Side-chain changes in a minibinder against a fucolectin-domain protein

A loop glycine, with no side chain to shield its backbone, sits at one edge of the binding site on the target, a fucolectin tachylectin-4 pentraxin-1 domain-containing protein from Alphaproteobacteria. The site is approached here by a ranked series of variants of an 85-residue minibinder. All structures and binding effects described are computed predictions, and none has been measured.

Target sequence: MLFKTLISAALLSVATLVPAQALPAINQALTGTASQSSTYGGQPAASQADHAIDGNTSGVWSTNNPSNSLNHTGFEMNAWWEVDLGAMIAIDDIVIWNRTDCCVNRLNNFSVFLDGALIGAYNQQNGPTPSWSLNNVGQTGQVVRVQLNDRDYLHLAEVQVFGTVAAVPAPGALGLMGLGLMGLGLVARRRRP

Starting binder sequence: SGGFMDPRQLQDFLEAFEQNIAHATGELGRRAKAILAELRRLQRQRARDNAAGRNTDATNDELLRLTKELLRVIQAIALEAMRQQ

This is the structural model for those sequences.
């Protein structure tokens, strides 16, 4: 009786020491609040900042279905777009989807910021098509900004921010279980589109 | 809304939601699971509409709306867990 009880308790203890399985990261930008440095005056309805967080990764500019098109700034130095995620997010990957029907090279020589800190940059022979991924960010923050380092229009098909809501571990009593219980998405696995 | 997530992206996204809420309990857990069930219903409806050549804009709008709602519930679950520290 006692020996069987001790074996059962030891097995439960070993199970609780196994690291929590990583939860898959999800696109936290979809509930965010988007803004941009300016809005293109020629087609303002098609150009709204929240078009880059509407779940549509198509890079085709359309005035016929403008609510799902692109964000679009005016022509300016250091045009920017940003999303306030509404919470502190432990970020795994950021995927930036470009316009594809023309003008691919307008999205080039740009920086990505998290809460004002530089976390990535892109400067290649050509703009990305259809997208570029900043992987393994491994940082926690709330505001993601994409900013040109030249004078141009900034237009994005979609910005995806894969991550989990950040939490503070419970003090002392629940170290291993605290990571699991608090981790409705805290430990993100990498996901490729 | 001409292109909310293609079928593979949507399936992967719903599977990630399911894993994130699998152990959620209480009122927020029940609400999260109910929203996920409706998202799966809309996923199937969209697949049927696409196969029949029917317009999917209204279904895509509802998929987006409920996706946002589910994300807010997941955030609430995480915040409640933090308060119990």
């Amino acid at each position: 009786m006692l020996f069987k009880t001790l074996i059962s308790a030891a097995l439960l203890s070993v199970a609780t020491l196994v690291p929590a399985q990583a939860l898959p990261a999800i696109n936290q930008a979809l509930t965010g609040t988007a803004s941009q440095s300016s809005t293109y005056g020629g087609q303002p309805a098609a150009s709204q900042a929240d078009h880059a967080i509407d779940g549509n990764t198509s890079g085709v500019w359309s005035t016929n279905n403008p609510s799902n098109s692109l964000n679009h700034t005016g022509f300016e130095m250091n045009a920017w777009w940003e999303v306030d995620l509404g919470a502190m997010i432990a970020i795994d990957d950021i995927v930036i989807w470009n316009r594809t029907d023309c003008c691919v090279n307008r999205l080039n020589n740009f920086s990505v910021f998290l809460d004002g800190a530089l976390i990535g940059a892109y400067n290649q022979q050509n703009g990305p098509t259809p997208s570029w991924s900043l992987n393994n960010v491994g940082q926690t923050g709330q505001v993601v900004r994409v900013q040109l380092n030249d004078r141009d229009y900034l237009h994005l098909a979609e910005v995806q921010v894969f991550g989990t809501v950040a939490a503070v571990p419970a003090p002392g009593a629940l170290g291993l279980m605290g990571l699991g219980l608090m981790g409705l998405g805290l430990v993100a696995r990498r996901r490729r589109p | 809304s001409g292109g909310f997530m293609d079928p593979r992206q949507l399936q992967d996204f719903l599977e990630a939601f399911e894993q994130n809420i699998a152990h959620a309990t209480g009122e927020l857990g029940r609400r999260a699971k109910a929203i996920l069930a409706e998202l799966r219903r809309l996923q199937r409806q969209r697949a049927r509409d696409n196969a029949a050549g029917r317009n999917t804009d209204a279904t895509n709008d509802e998929l987006l709306r409920l996706t946002k709602e589910l994300l807010r519930v997941i955030q609430a679950i995480a915040l409640e867990a933090m308060r119990q520290q």

That glycine, target Gly55, forms a backbone hydrogen bond with binder Met5 and lies against binder Phe4. The binder's first helix covers target Pro24, Ile26, Asn27 and Leu30, while its third helix runs from target Asp54 past Thr31 to Val165, Ala166 and Ala167. Each candidate is made by mutating the incumbent, the best binder so far, and is compared with it.

The first candidate combines Asp12Ala and Leu64Tyr, and predicted affinity falls sharply. In the third helix, binder Leu64 rests against target Asp54, whereas Asp12 in the first helix has no stable partner on the target. The candidate cannot be placed reliably, so the bulk of the tyrosine and the loss of an acidic side chain both remain possible causes.

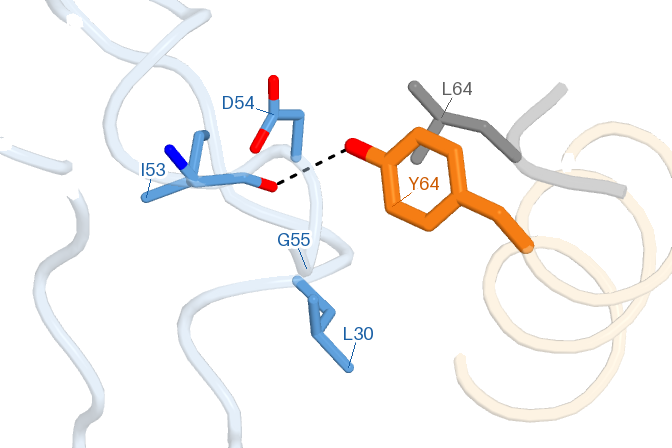
Leu64Tyr is shown with the old side chain in gray, the new one in orange, and target Leu30, Ile53, Asp54 and Gly55 in blue. The close-ups each come from a single predicted structure, whose polar contacts are dashed; the text follows the consensus of the predictions, so the two can differ.

With Phe4Arg and Ile74Gly, the binder is far less likely to bind, by the model, and its position becomes uncertain. One mutation replaces the ring lying on target Gly55 with a flexible, charged chain. The other removes a side chain that only grazes target Ile26, although glycine could also loosen the third helix.

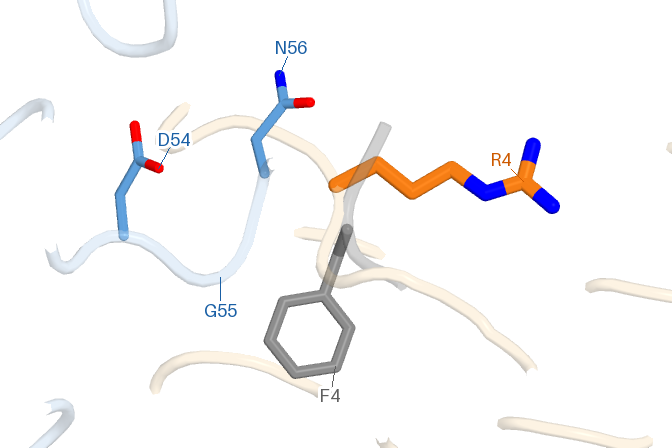
Phe4Arg is overlaid on the earlier design's pose beside target Asp54, Gly55 and Asn56.

Ser1Arg and Gln85Met alter the two ends of the chain, and the modelled interaction gets stronger. Binder Ser1 hydrogen-bonds to target Asn68, whereas Arg1 forms a salt bridge with target Asp54. Binder Gln85 has no lasting contact, but Met85 meets target Leu181, and the binder shifts on the site. Either the charge pairing or the hydrophobic contact could account for the gain. Both mutations pass into the new incumbent.

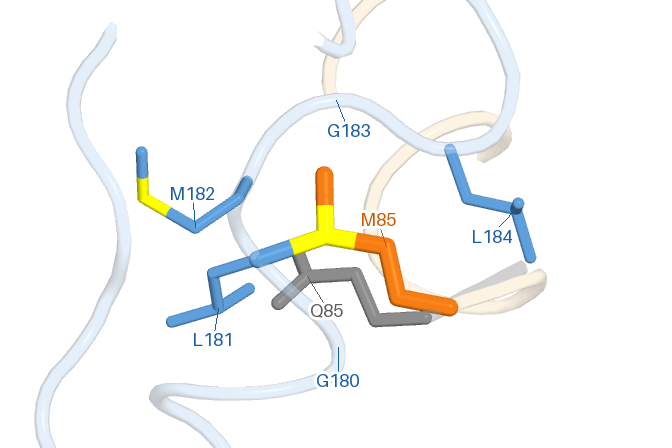
Gln85Met is shown near target Leu181, Met182 and Leu184, with the old binder superposed on the new pose.

Glu69Lys with Ile77Val produces a large fall in predicted affinity and leaves no dependable bound structure. Neither of these third-helix residues touches the target consistently in the incumbent, so the contacts do not explain the result.

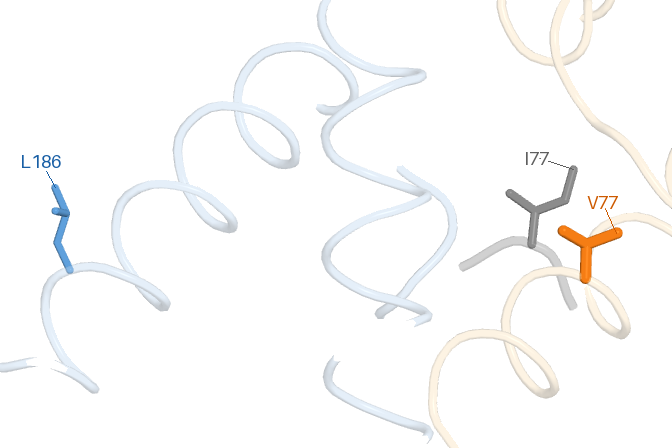
Ile77Val is shown with target Leu186.

When Asn20Val accompanies Arg31Ser, the modelled interaction gets much weaker, and the binder has no clear placement. Asn20, in the binder's first helix, hydrogen-bonds to the backbone of target Pro24, which a valine side chain cannot do. That loss is a plausible cause, but the change at Arg31 may contribute even though this second-helix residue has no regular contact with the target.

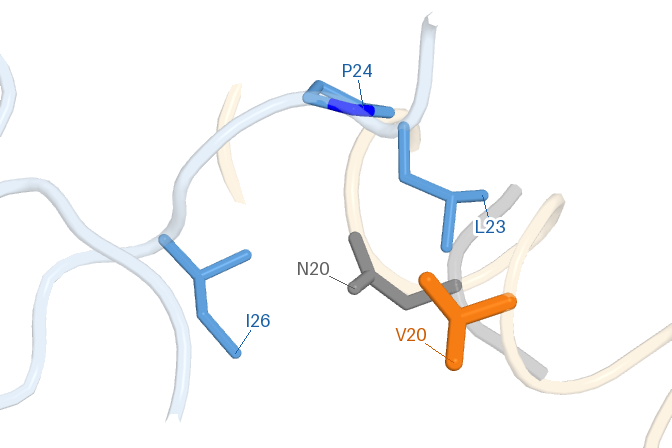
Asn20Val is superposed on the earlier design's pose next to target Leu23, Pro24 and Ile26.

Gln9Leu, alone in the first helix, makes the candidate much less likely to bind, by the model. Binder Gln9 only brushes target Thr57 and Trp97, and the leucine variant yields no trustworthy complex. Such light contact hardly explains so large an effect, though a polar amide may suit the neighborhood of the threonine hydroxyl better than a hydrocarbon does.

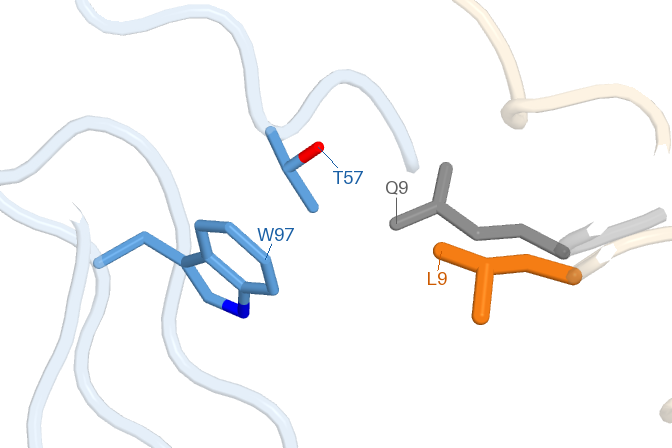
Gln9Leu is placed on the earlier design's pose with target Thr57 and Trp97.

Predicted affinity for Phe4Asn falls steeply. The small amide replaces the ring that covers target Gly55, and the binder's orientation is no longer well defined. Because this mutation stands alone, it shows that binder position 4 matters to the prediction, probably because a broad, flat ring fits well over the exposed backbone of a glycine.

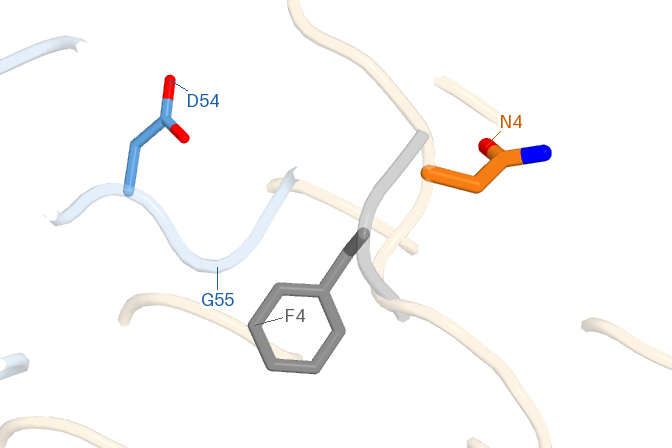
Phe4Asn is overlaid on the earlier design's pose near target Asp54 and Gly55.

For Ala16Ile with Leu28Ile, the modelled interaction gets far weaker, and the binder's place on the target is in doubt. Binder Ala16, in the first helix, sits against target Pro24, where a larger, branched side chain may not fit. Binder Leu28, in the second helix, makes no persistent contact with the target, but its replacement could disturb the binder's own fold, so the loss cannot be assigned to either mutation.

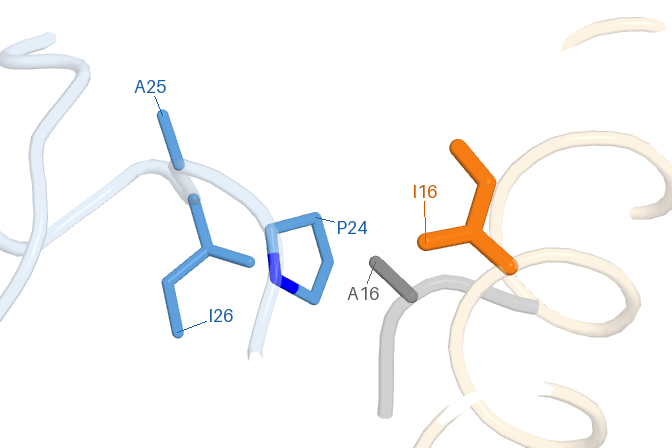
Ala16Ile is shown beside target Pro24, Ala25 and Ile26.

With Gln75Arg in the third helix, predicted affinity rises sharply. Binder Gln75 hydrogen-bonds to target Gln28 and lies against target Val165. Arg75 keeps these contacts, adds hydrogen bonds to the backbones of target Gln28 and Leu85, and touches target Ala87. Its length and its guanidinium group, a versatile hydrogen-bond donor, appear well matched to the backbone carbonyls here. The binder also shifts, so that its Leu79 takes over from Ala78 against target Val165 and its Leu71 leaves target Leu30. This candidate becomes the incumbent.

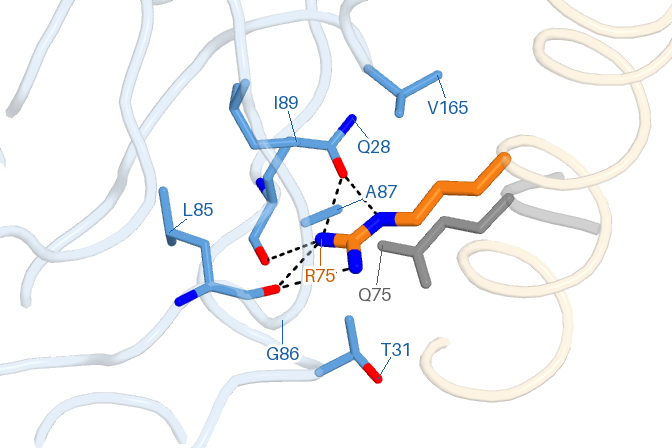
Gln75Arg is shown among target Gln28, Thr31, Leu85, Ala87 and Val165.

Pairing Phe4Gln with Arg75Val makes the modelled interaction far weaker, with no reliable bound arrangement. Glutamine lacks the ring that covers target Gly55, and valine has neither the reach nor the donors to bond with target Gln28 and Leu85. Both losses may matter, and their shares cannot be separated.

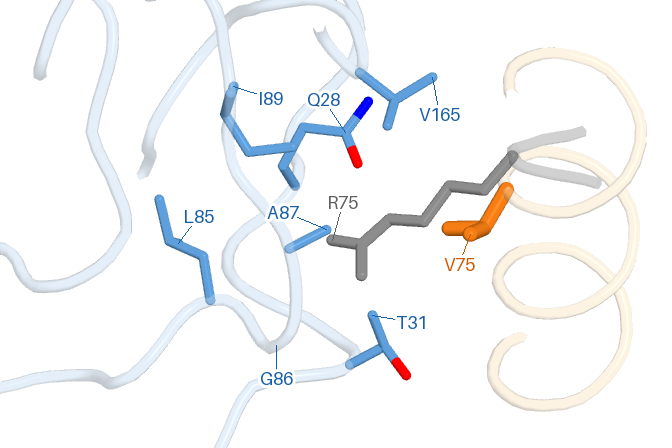
Arg75Val is superposed on the earlier design's pose among target Gln28, Leu85, Ala87 and Val165.

Leu64Arg leaves predicted affinity about where it was. Like the leucine, binder Arg64 lies against target Asp54, and it adds a hydrogen bond to that residue's backbone. The cost of ordering and partly desolvating a long, charged side chain may offset the new bond. The incumbent keeps Leu64.

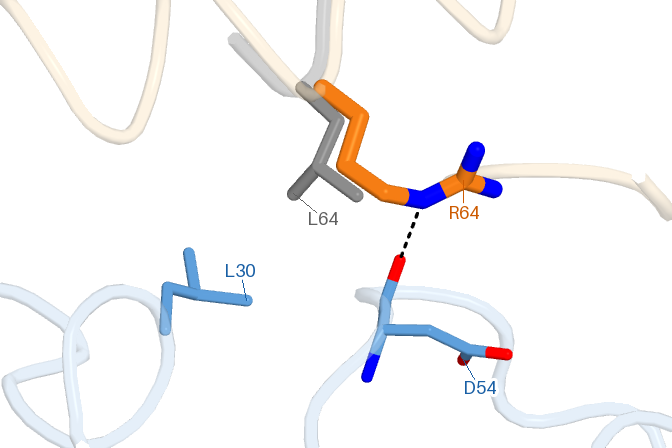
Leu64Arg is shown beside target Leu30 and Asp54.

The Lys68Met candidate is far less likely to bind, by the model. Binder Lys68, in the third helix, leans on target Thr31, while the methionine variant cannot be positioned with confidence. Methionine is of similar size and could offer similar packing, which suggests that the charged, hydrogen-bonding tip of lysine is the missing feature.

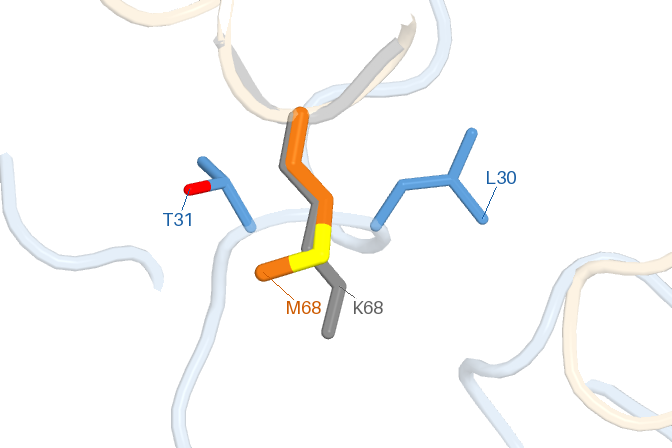
Lys68Met is placed on the earlier design's pose next to target Leu30 and Thr31.

Phe4Leu and Leu79Tyr together bring a large fall in predicted affinity. Binder Leu4 only skims target Gly55, and Tyr79 fails to keep the contact that leucine makes with target Val165. The binder moves, and its Arg75 gains a hydrogen bond to target Thr31. Its first helix, however, loses the hydrogen bond that Gln9 by now makes to target Thr57, along with the packing of Phe13 on target Leu30 and of Gln19 on target Pro24. Leucine may be too small at one position or tyrosine too large at the other.

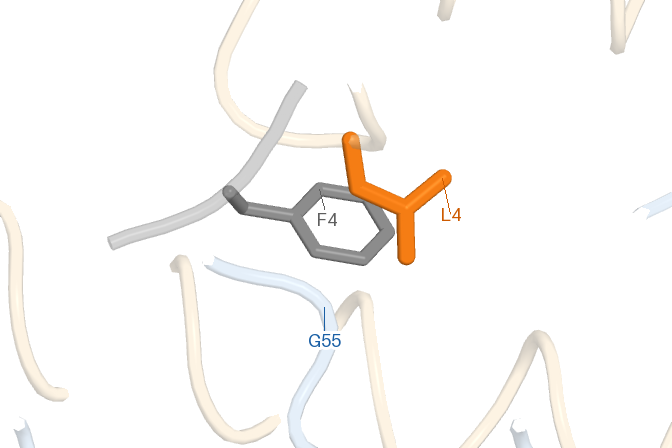
Phe4Leu is shown near target Gly55, with the old binder superposed on the new pose.

With Ile74Trp and Arg75Phe side by side, the modelled interaction gets much weaker and no credible complex emerges. In the incumbent, binder Ile74 sits against target Ile26, where tryptophan may be too bulky. Phenylalanine, meanwhile, cannot make the arginine's hydrogen bonds to target Gln28 and Leu85. Either change could be responsible.

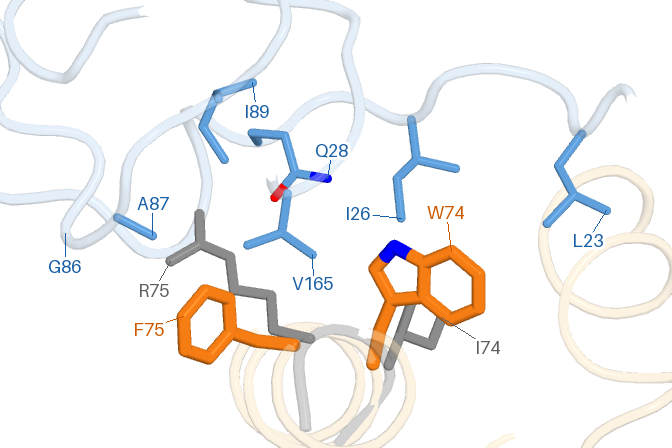
Ile74Trp and Arg75Phe are overlaid on the earlier design's pose among target Leu23, Ile26, Gln28, Ala87 and Val165.

Lys68Arg is about as likely to bind as the incumbent, by the model. Binder Arg68 still rests on target Thr31 and adds hydrogen bonds to the backbones of target Leu30 and Ile53. Elsewhere, binder Phe13 and Leu71 gain contacts with target Asn27 and Leu30 respectively, and the hydrogen bond to target Thr31 passes from binder Arg72 to Arg75. The extra contacts bring no clear benefit, but the contrast with methionine fits a preference for positive charge here. The incumbent retains Lys68.

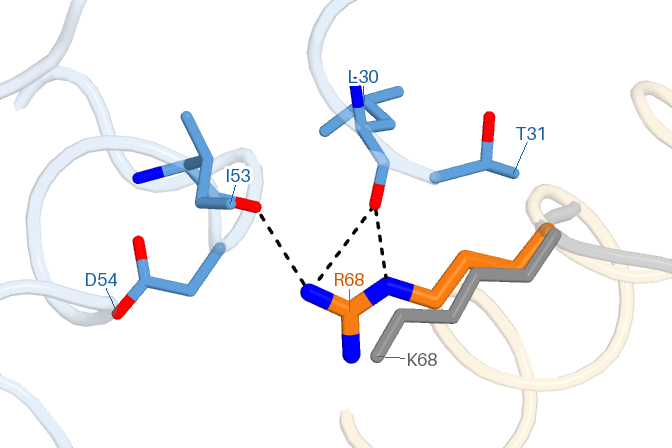
Lys68Arg is shown with target Leu30, Thr31, Ile53 and Asp54.

Asn20Gln lengthens a side chain by one methylene group, and predicted affinity falls sharply. Binder Gln20 keeps the contact with target Leu23 and the hydrogen bond to the Pro24 backbone, and adds packing against target Pro24 and Ile26. Although binder Arg75 gains a hydrogen bond to target Thr31, binder Gln9 and Arg72 lose theirs to target Thr57 and Thr31, and binder Ile74 parts from target Ile26. The longer side chain may fit locally at the expense of the wider interface.

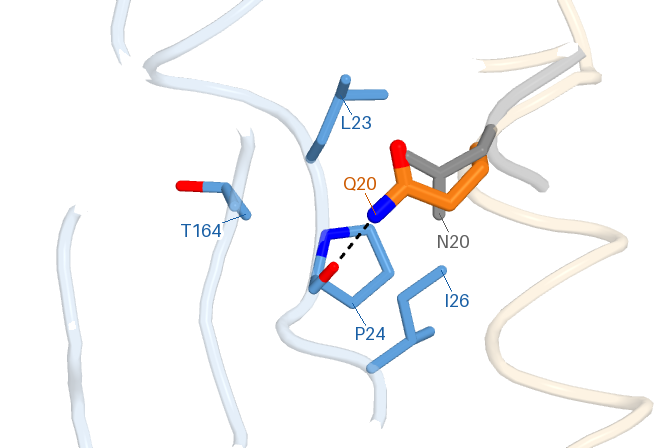
Asn20Gln is shown next to target Leu23, Pro24, Ile26 and Thr164.

With Leu71Ile in the third helix, the modelled interaction gets stronger. Binder Leu71 touches target Ile26 and Thr31, and Ile71 keeps both while also reaching target Leu30. Binder Phe13 gains contact with target Asn27, and the backbones of binder Gly2 and Gly3 hydrogen-bond to target Asn68. Since the two side chains are isomers, the gain probably comes from shape, with branching nearer the backbone fitting this largely hydrophobic patch better. The mutation is carried into the incumbent.

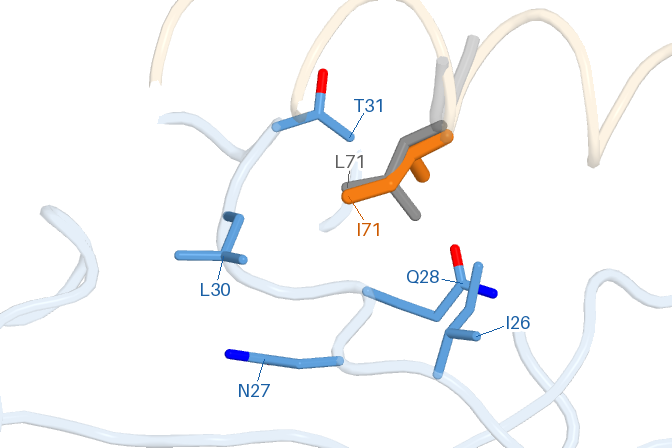
Leu71Ile is shown among target Ile26, Asn27, Gln28, Leu30 and Thr31.

Leu64Lys with Met85Gln leaves predicted affinity essentially unchanged. Binder Lys64 makes only glancing contact with target Asp54, where leucine packs against it, and neither methionine nor glutamine at binder position 85 now has a regular partner. The hydrogen bond from binder Gly2 to target Asn68 is lost, as is the contact of binder Met82 with target Ala166. Both mutated positions appear tolerant of these changes, though opposing effects could cancel, and the incumbent stands.

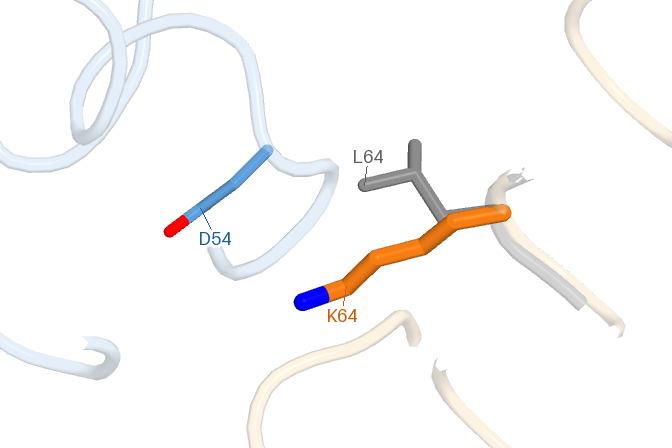
Leu64Lys is shown beside target Asp54.

The best design overall carries Ser1Arg, Leu71Ile, Gln75Arg and Gln85Met. It is far more likely to bind than the starting binder, by the model, and its interface is predicted with confidence.

Final binder sequence: RGGFMDPRQLQDFLEAFEQNIAHATGELGRRAKAILAELRRLQRQRARDNAAGRNTDATNDELLRLTKELIRVIRAIALEAMRQM

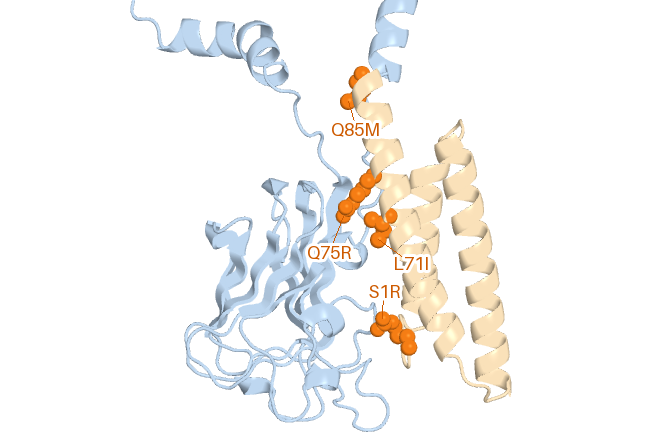
The whole final complex is shown with the target in pale blue, the binder in pale orange, and the side chains that differ from the start as orange spheres.

Against this target, the predictions favor a largely hydrophobic contact surface bordered by well-placed polar groups. Binder Phe13, Phe17, Ile71 and Ile74 cover the patch around target Ile26 and Leu30, with isoleucine preferred to leucine at position 71, while binder Leu79 and Met82 cover target Val165 to Ala167. The largest predicted gain comes from arginine at binder position 75, which reaches the backbones of target Gln28 and Leu85. Single mutations also favor a binder with a phenylalanine ring at position 4 over target Gly55, a polar glutamine at 9 beside target Thr57, the short amide of asparagine at 20, and lysine or arginine at 68. Binder position 64 accepts leucine or arginine, and apparently lysine. The support for binder Arg1 and Met85 comes from a paired change, and only Arg1 still touches the target consistently in the final complex.

The model disfavors a small amide at binder position 4, a nonpolar replacement at 9 or 68, and a longer amide at 20. On the less certain evidence of paired mutations, it also disfavors added bulk at binder positions 16, 64, 74 and 79, and side chains at 75 that cannot donate hydrogen bonds.